# Mutating a minibinder against NrdH-redoxin

The target is NrdH-redoxin from the TACK group.

Target sequence: MERIKRKLRVYTTPKCIRCRQLKRWLKIKGFEFEELDLSNTEVQADLVMKDVYSTSSPILEVGKRFIMANEIFEGERLNEKVLQEALEASSR

Starting binder: NNSRLFEFFSREDLARLRRRVLRWVKPIAKQLGMSPDTVEERIDEVIRYILERLERRRERRRRRR

All structures and binding effects described here come from computation rather than experiment.

## 1. Y49Q and R57W

Computed binding went down sharply with Y49Q and R57W, both in the binder's third helix. Y49 had rested against target E42 and A45, while R57 only grazed target M49. The variant could not be placed reliably on the target, so its contacts were unknown and neither mutation could be singled out.

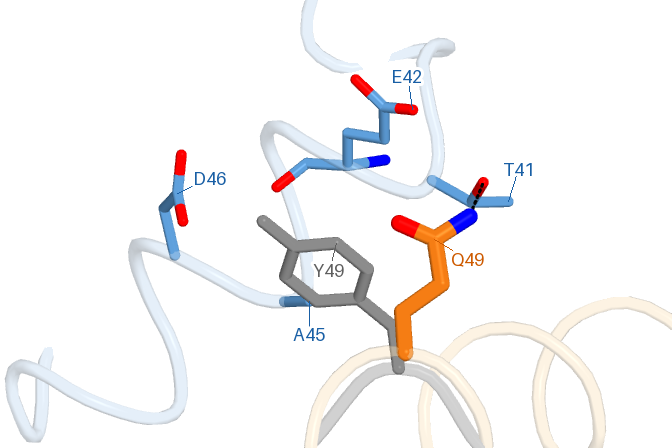
Y49Q near target T41, E42, A45 and D46, with the old side chain gray, the new one orange and target residues blue. These views use one predicted model apiece and draw its polar contacts as dashes; the text counts only contacts that most of the models share.

## 2. E45H and I50F

E45H with I50F was predicted to diminish binding greatly. Binder E45 had hydrogen-bonded to target T41, and I50 had sat against a nonpolar patch of target A45, V48 and M49. A rigid phenyl ring may have fitted that patch poorly, but no dependable complex emerged to show it.

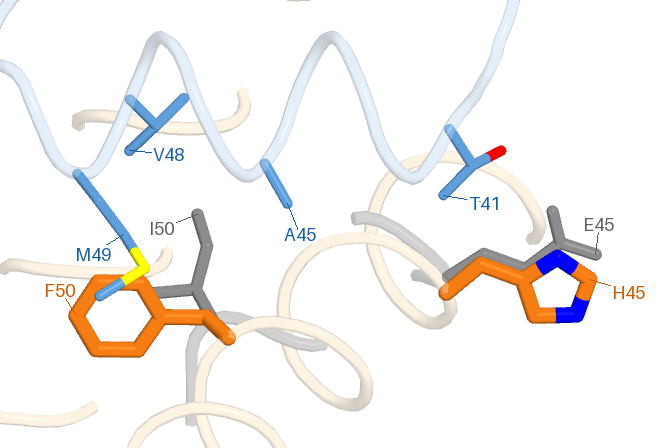
I50F and E45H with target T41, A45, V48 and M49.

## 3. W24F and R42K

With W24F and R42K, predicted affinity rose substantially. In the binder's second helix, W24 had touched target L38, Q44, L47, V48, Y53 and S54 and hydrogen-bonded to the V52 backbone. Phenylalanine lacks the ring NH for that bond. It kept Q44, L47 and V48, added packing against V52 and T55, and hydrogen-bonded to T55 through its own backbone.

Binder K42 retained the arginine's hydrogen bonds to target T41 and the S39 backbone, but lost its packing on T41 and Q44. The smaller ring may have seated better, though the lysine could also have contributed. Both mutations entered the working design.

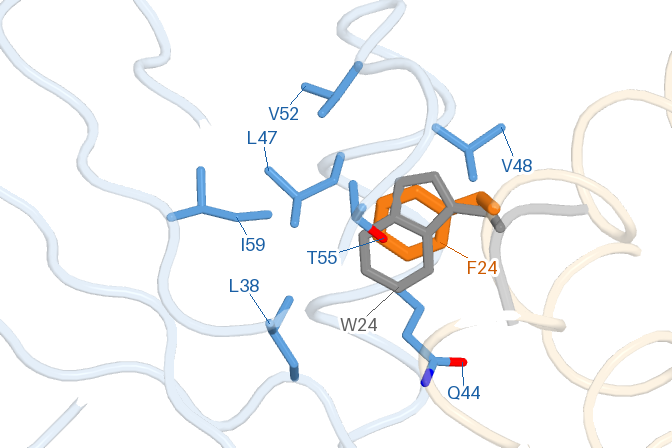
W24F among target L38, Q44, L47, V48, V52, T55 and I59.

## 4. V21W and Y49L

Computed binding went down when V21W was paired with Y49L. Binder V21 had barely reached target V48, whereas tryptophan packed against it and hydrogen-bonded to Q44. Leucine kept the tyrosine's contacts, now with target T41 and E42. Although binder L32 and V46 gained packing, K42 lost both hydrogen bonds and V46 left target Q44, so the gains may have come at the expense of the existing fit.

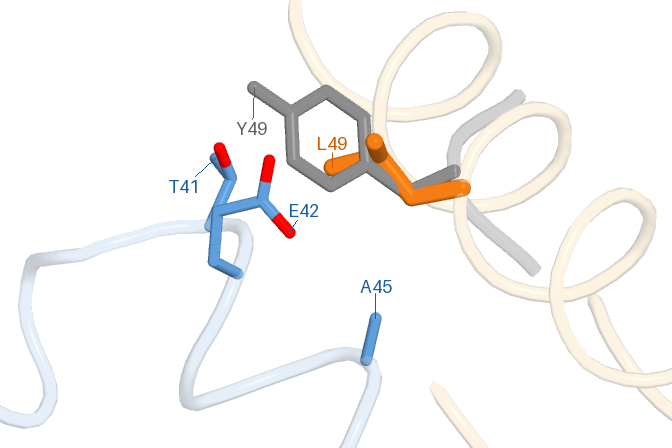
Y49L beside target T41, E42 and A45.

## 5. F24P and R53V

F24P and R53V left predicted affinity essentially unchanged. Proline gave up the phenylalanine's broad contacts and touched only target Y53 and S54. Valine met target M49 as the arginine had, while binder L54 lost contact with it. The contacts did not explain why losing an aromatic ring for a helix-disrupting proline cost so little. The working design stayed as it was.

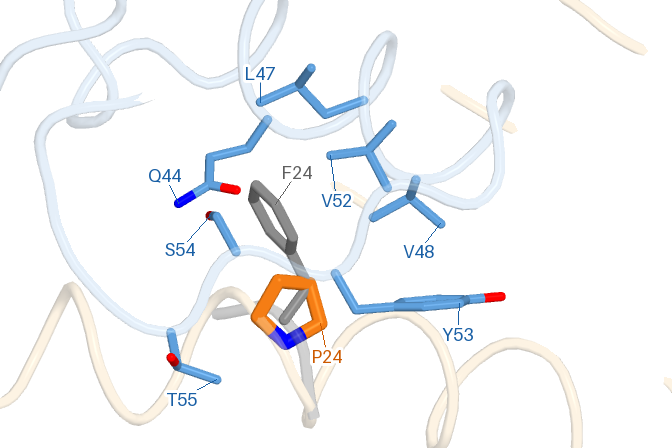
F24P with target Q44, L47, V48 and V52 through T55.

## 6. K42P and Y49F

Predicted affinity fell with K42P and Y49F. Binder K42 had hydrogen-bonded to target S39 and T41, but proline, which has no donor, only brushed T41. Phenylalanine preserved the tyrosine's packing on target T41 and E42, and binder V46 also reached T41. Lost polar contact, a strained helix or the missing tyrosine hydroxyl could each have mattered.

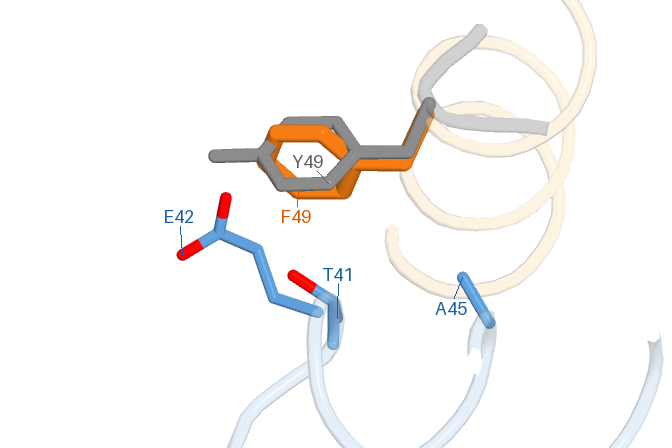
Y49F next to target T41, E42 and A45.

## 7. V46N and I50F

Combining V46N and I50F sent computed binding steeply down. Binder V46 had packed against target Q44 and A45, one helical turn from I50 on A45, V48 and M49. Making one polar and the other bulkier may have spoiled a continuous nonpolar surface. As in the earlier round containing I50F, no trustworthy pose was found.

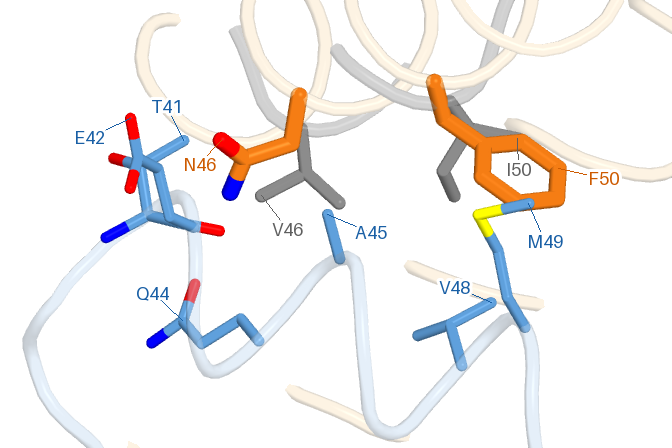
I50F and V46N, laid onto the earlier design's pose, with target T41, E42, Q44, A45, V48 and M49.

## 8. F24W and Y49R

F24W and Y49R were predicted to diminish binding. Tryptophan recovered target L38, Y53 and the hydrogen bond to the V52 backbone, but gave up T55. Arginine formed a salt bridge with target E42 while losing the tyrosine's packing on T41. Binder R53 gained a bond to the E42 backbone, and binder E45 lost its bond to T41. The new polar contacts evidently did not offset the other changes.

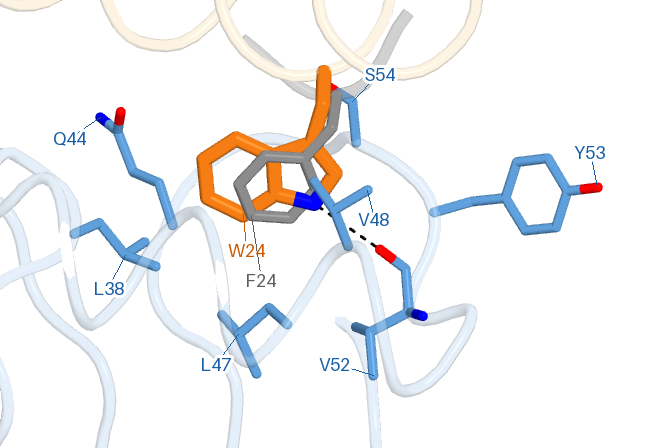
F24W among target L38, Q44, L47, V48, V52, Y53 and S54.

## 9. Y49P and L54I

Predicted affinity fell heavily after Y49P and L54I, and the binder had no credible placement. Y49 had covered target T41 and E42, and L54 had leaned on target M49. Proline breaks a helix's backbone hydrogen bonding and isoleucine favors helices less than leucine, so the third helix may have suffered.

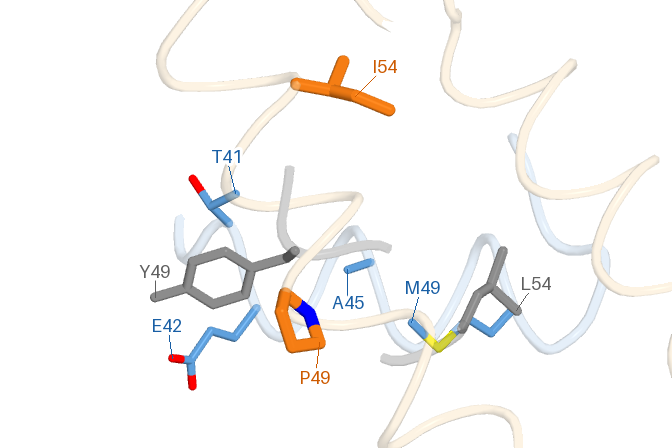
Y49P and L54I with target T41, E42, A45 and M49.

## 10. F24L and I50R

F24L together with I50R brought a large fall in predicted affinity. Binder F24 and I50 had both packed against target V48, with F24 also reaching L47 and V52, and I50 reaching A45 and M49. The new pose was too uncertain to read. Since even proline had been tolerated at 24, a charge facing the nonpolar patch seemed the likelier cause.

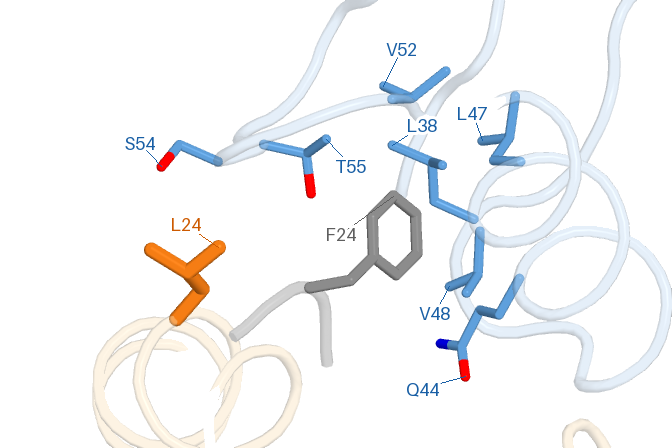
F24L, laid onto the earlier design's pose, with target L38, Q44, L47, V48, V52, S54 and T55.

## 11. I28L and Q31I

I28L and Q31I, both in the second helix, were predicted to boost binding. Leucine kept the isoleucine's contact with target L38 and exchanged T55 for Q44. Binder Q31 had hydrogen-bonded to target T13, whereas isoleucine packed against S56, and binder L32 now met T13. Nonpolar packing may have suited these target loops better than a hydrogen bond competing with water. Both mutations were carried forward.

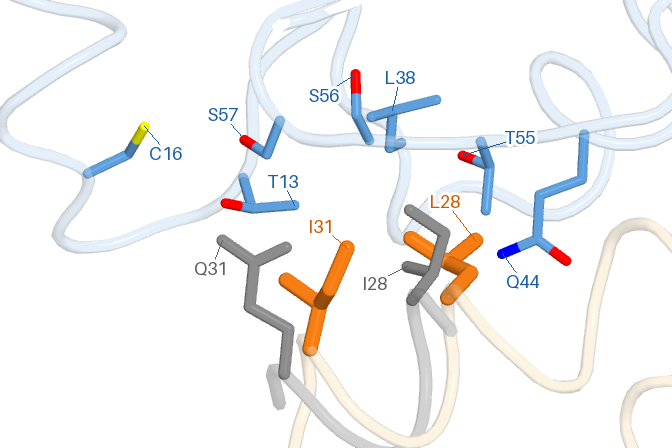
I28L and Q31I with target T13, C16, L38, Q44, T55, S56 and S57.

## 12. F24W and I50V

Under F24W and I50V, computed binding went down markedly. Tryptophan again bonded to the target's V52 backbone and lost S54 and T55. Valine reached the same target A45, V48 and M49 as isoleucine, though with one carbon fewer it may have filled the space less well. Binder L32 left target T13, while Y49 and R57 picked up T41 and M49 respectively. Both returns to tryptophan had now fared worse, though neither was tested alone.

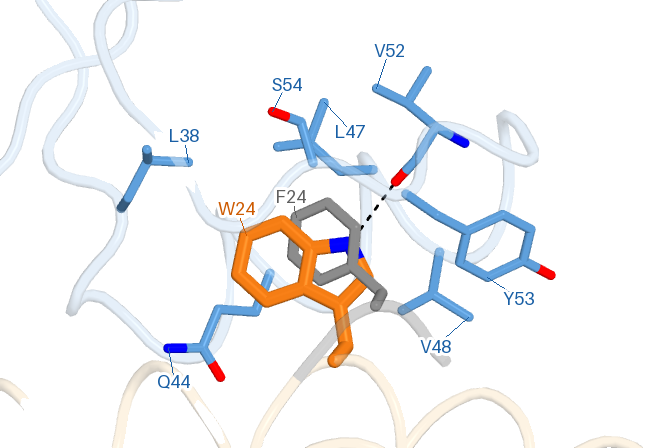
F24W with target L38, Q44, L47, V48, V52, Y53 and S54.

## 13. V25R and P27N

Computed binding held roughly steady with V25R and P27N. Arginine hydrogen-bonded to target Q44, which valine had scarcely touched. Asparagine kept the proline's packing on target T55 and added a bond to the Y53 backbone. Binder K42, E45 and V46 gained packing on T41, but K42 lost both hydrogen bonds and F24 left target V52. Gains and losses apparently balanced, and neither mutation was kept.

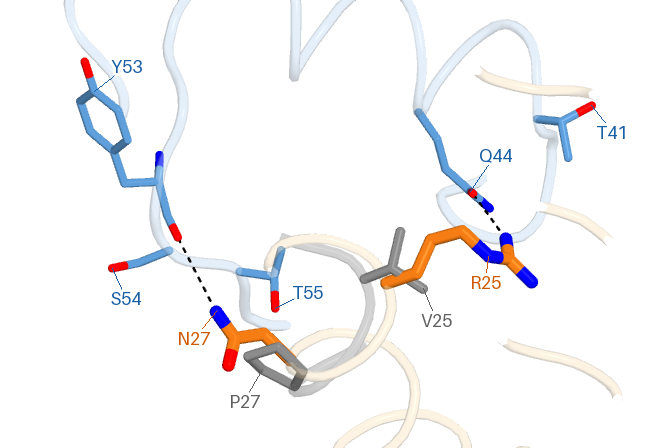
P27N and V25R with target T41, Q44, Y53, S54 and T55.

## 14. K42N and R57L

Predicted affinity rose with K42N and R57L. The shorter, neutral asparagine traded the lysine's bonds to target S39 and T41 for one to Q44. Neither residue at binder position 57 touched the target consistently.

Binder F24 and L28 gained backbone hydrogen bonds to target T55, and L28 also packed against it, while P27 left T55 and Y49 left target A45. Better seating of the second helix may explain the rise, though neither mutation could be credited alone. This became the working design.

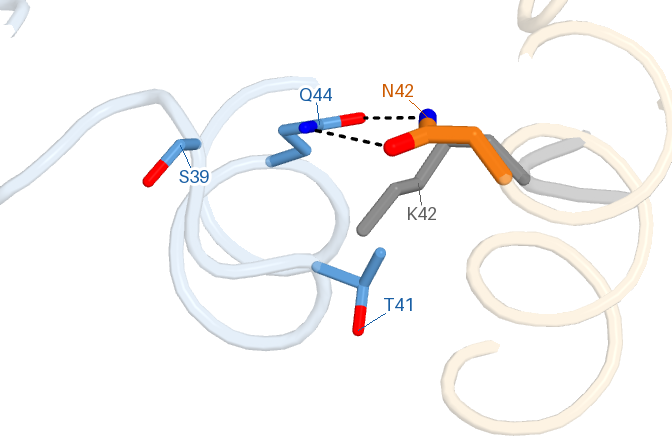
K42N beside target S39, T41 and Q44.

## 15. N2L and I31R

N2L and I31R were predicted to diminish binding severely. Position 2, in the binder's first helix, made no lasting target contact before or after. I31 had packed against target T13, S56 and S57, while arginine hydrogen-bonded to T13, S57 and the T55 backbone. Binder F24 lost its S54 packing and its bond to T55. The long, charged side chain may have been costly to strip of water and may have unseated the helix.

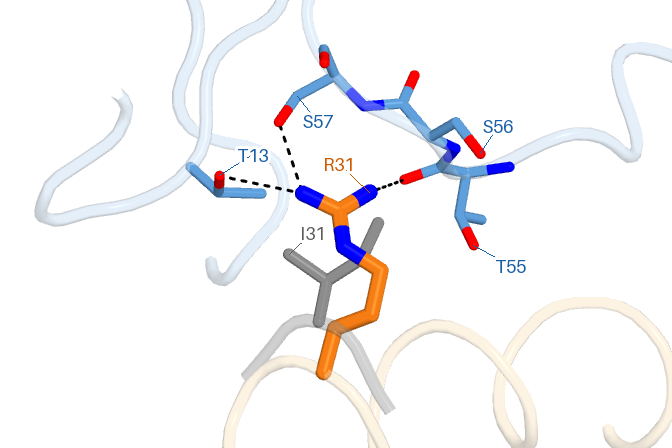
I31R with target T13, T55, S56 and S57.

## 16. R20Y and F24Y

With R20Y and F24Y, computed binding went far down. Binder R20 had formed a salt bridge with target D51 and a hydrogen bond to the V48 backbone. The binder now adopted a different pose, with Y20 against target E42, A45 and D46, and Y24 making no stable contact. Losing the charge pair, or adding a hydroxyl to the closely packed ring, could have driven the move.

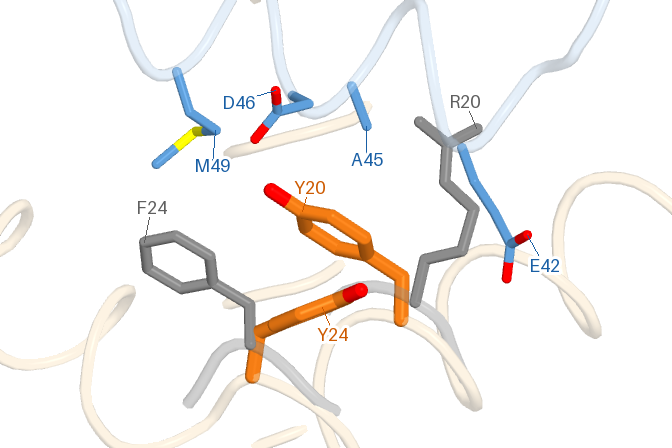
F24Y and R20Y with target E42, A45, D46 and M49, the old binder laid onto the new pose.

## What the predictions favor

The best design came from round 14 and carried W24F, I28L, Q31I, K42N and R57L. Its predicted affinity was far above the start's, and its interface was modelled with confidence.

Final binder: NNSRLFEFFSREDLARLRRRVLRFVKPLAKILGMSPDTVEENIDEVIRYILERLERLRERRRRRR

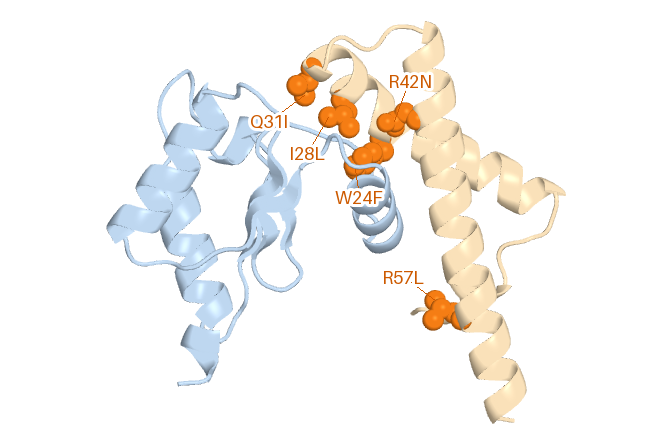
The final complex, with the target pale blue, the binder pale orange and side chains that differ from the start as orange spheres.

On the binder's second helix, the predictions favored phenylalanine at 24 against target Q44, L47, V48 and V52, although proline with R53V was tolerated. They favored aliphatic residues at 28, 31 and 32 against the loops bearing target T13, L38, S39 and T55 to S57. Backbone hydrogen bonds to T55 and the salt bridge from binder R20 to target D51 completed this side.

On the third helix, the preferred design kept V46, I50 and L54 along target A45, V48 and M49, with Y49 covering T41 and E42. Around them, binder N42 and E45 hydrogen-bonded to target Q44 and T41, and R53 paired with D46.

Because mutations came in pairs, the warnings are tentative. The predictions argued against every replacement tried at binder I50 or Y49, tryptophan or tyrosine at 24, tyrosine at 20, arginine at 31, asparagine at 46, and proline in the third helix. Extra hydrogen bonds were no assurance of better computed binding, especially when existing contacts were lost.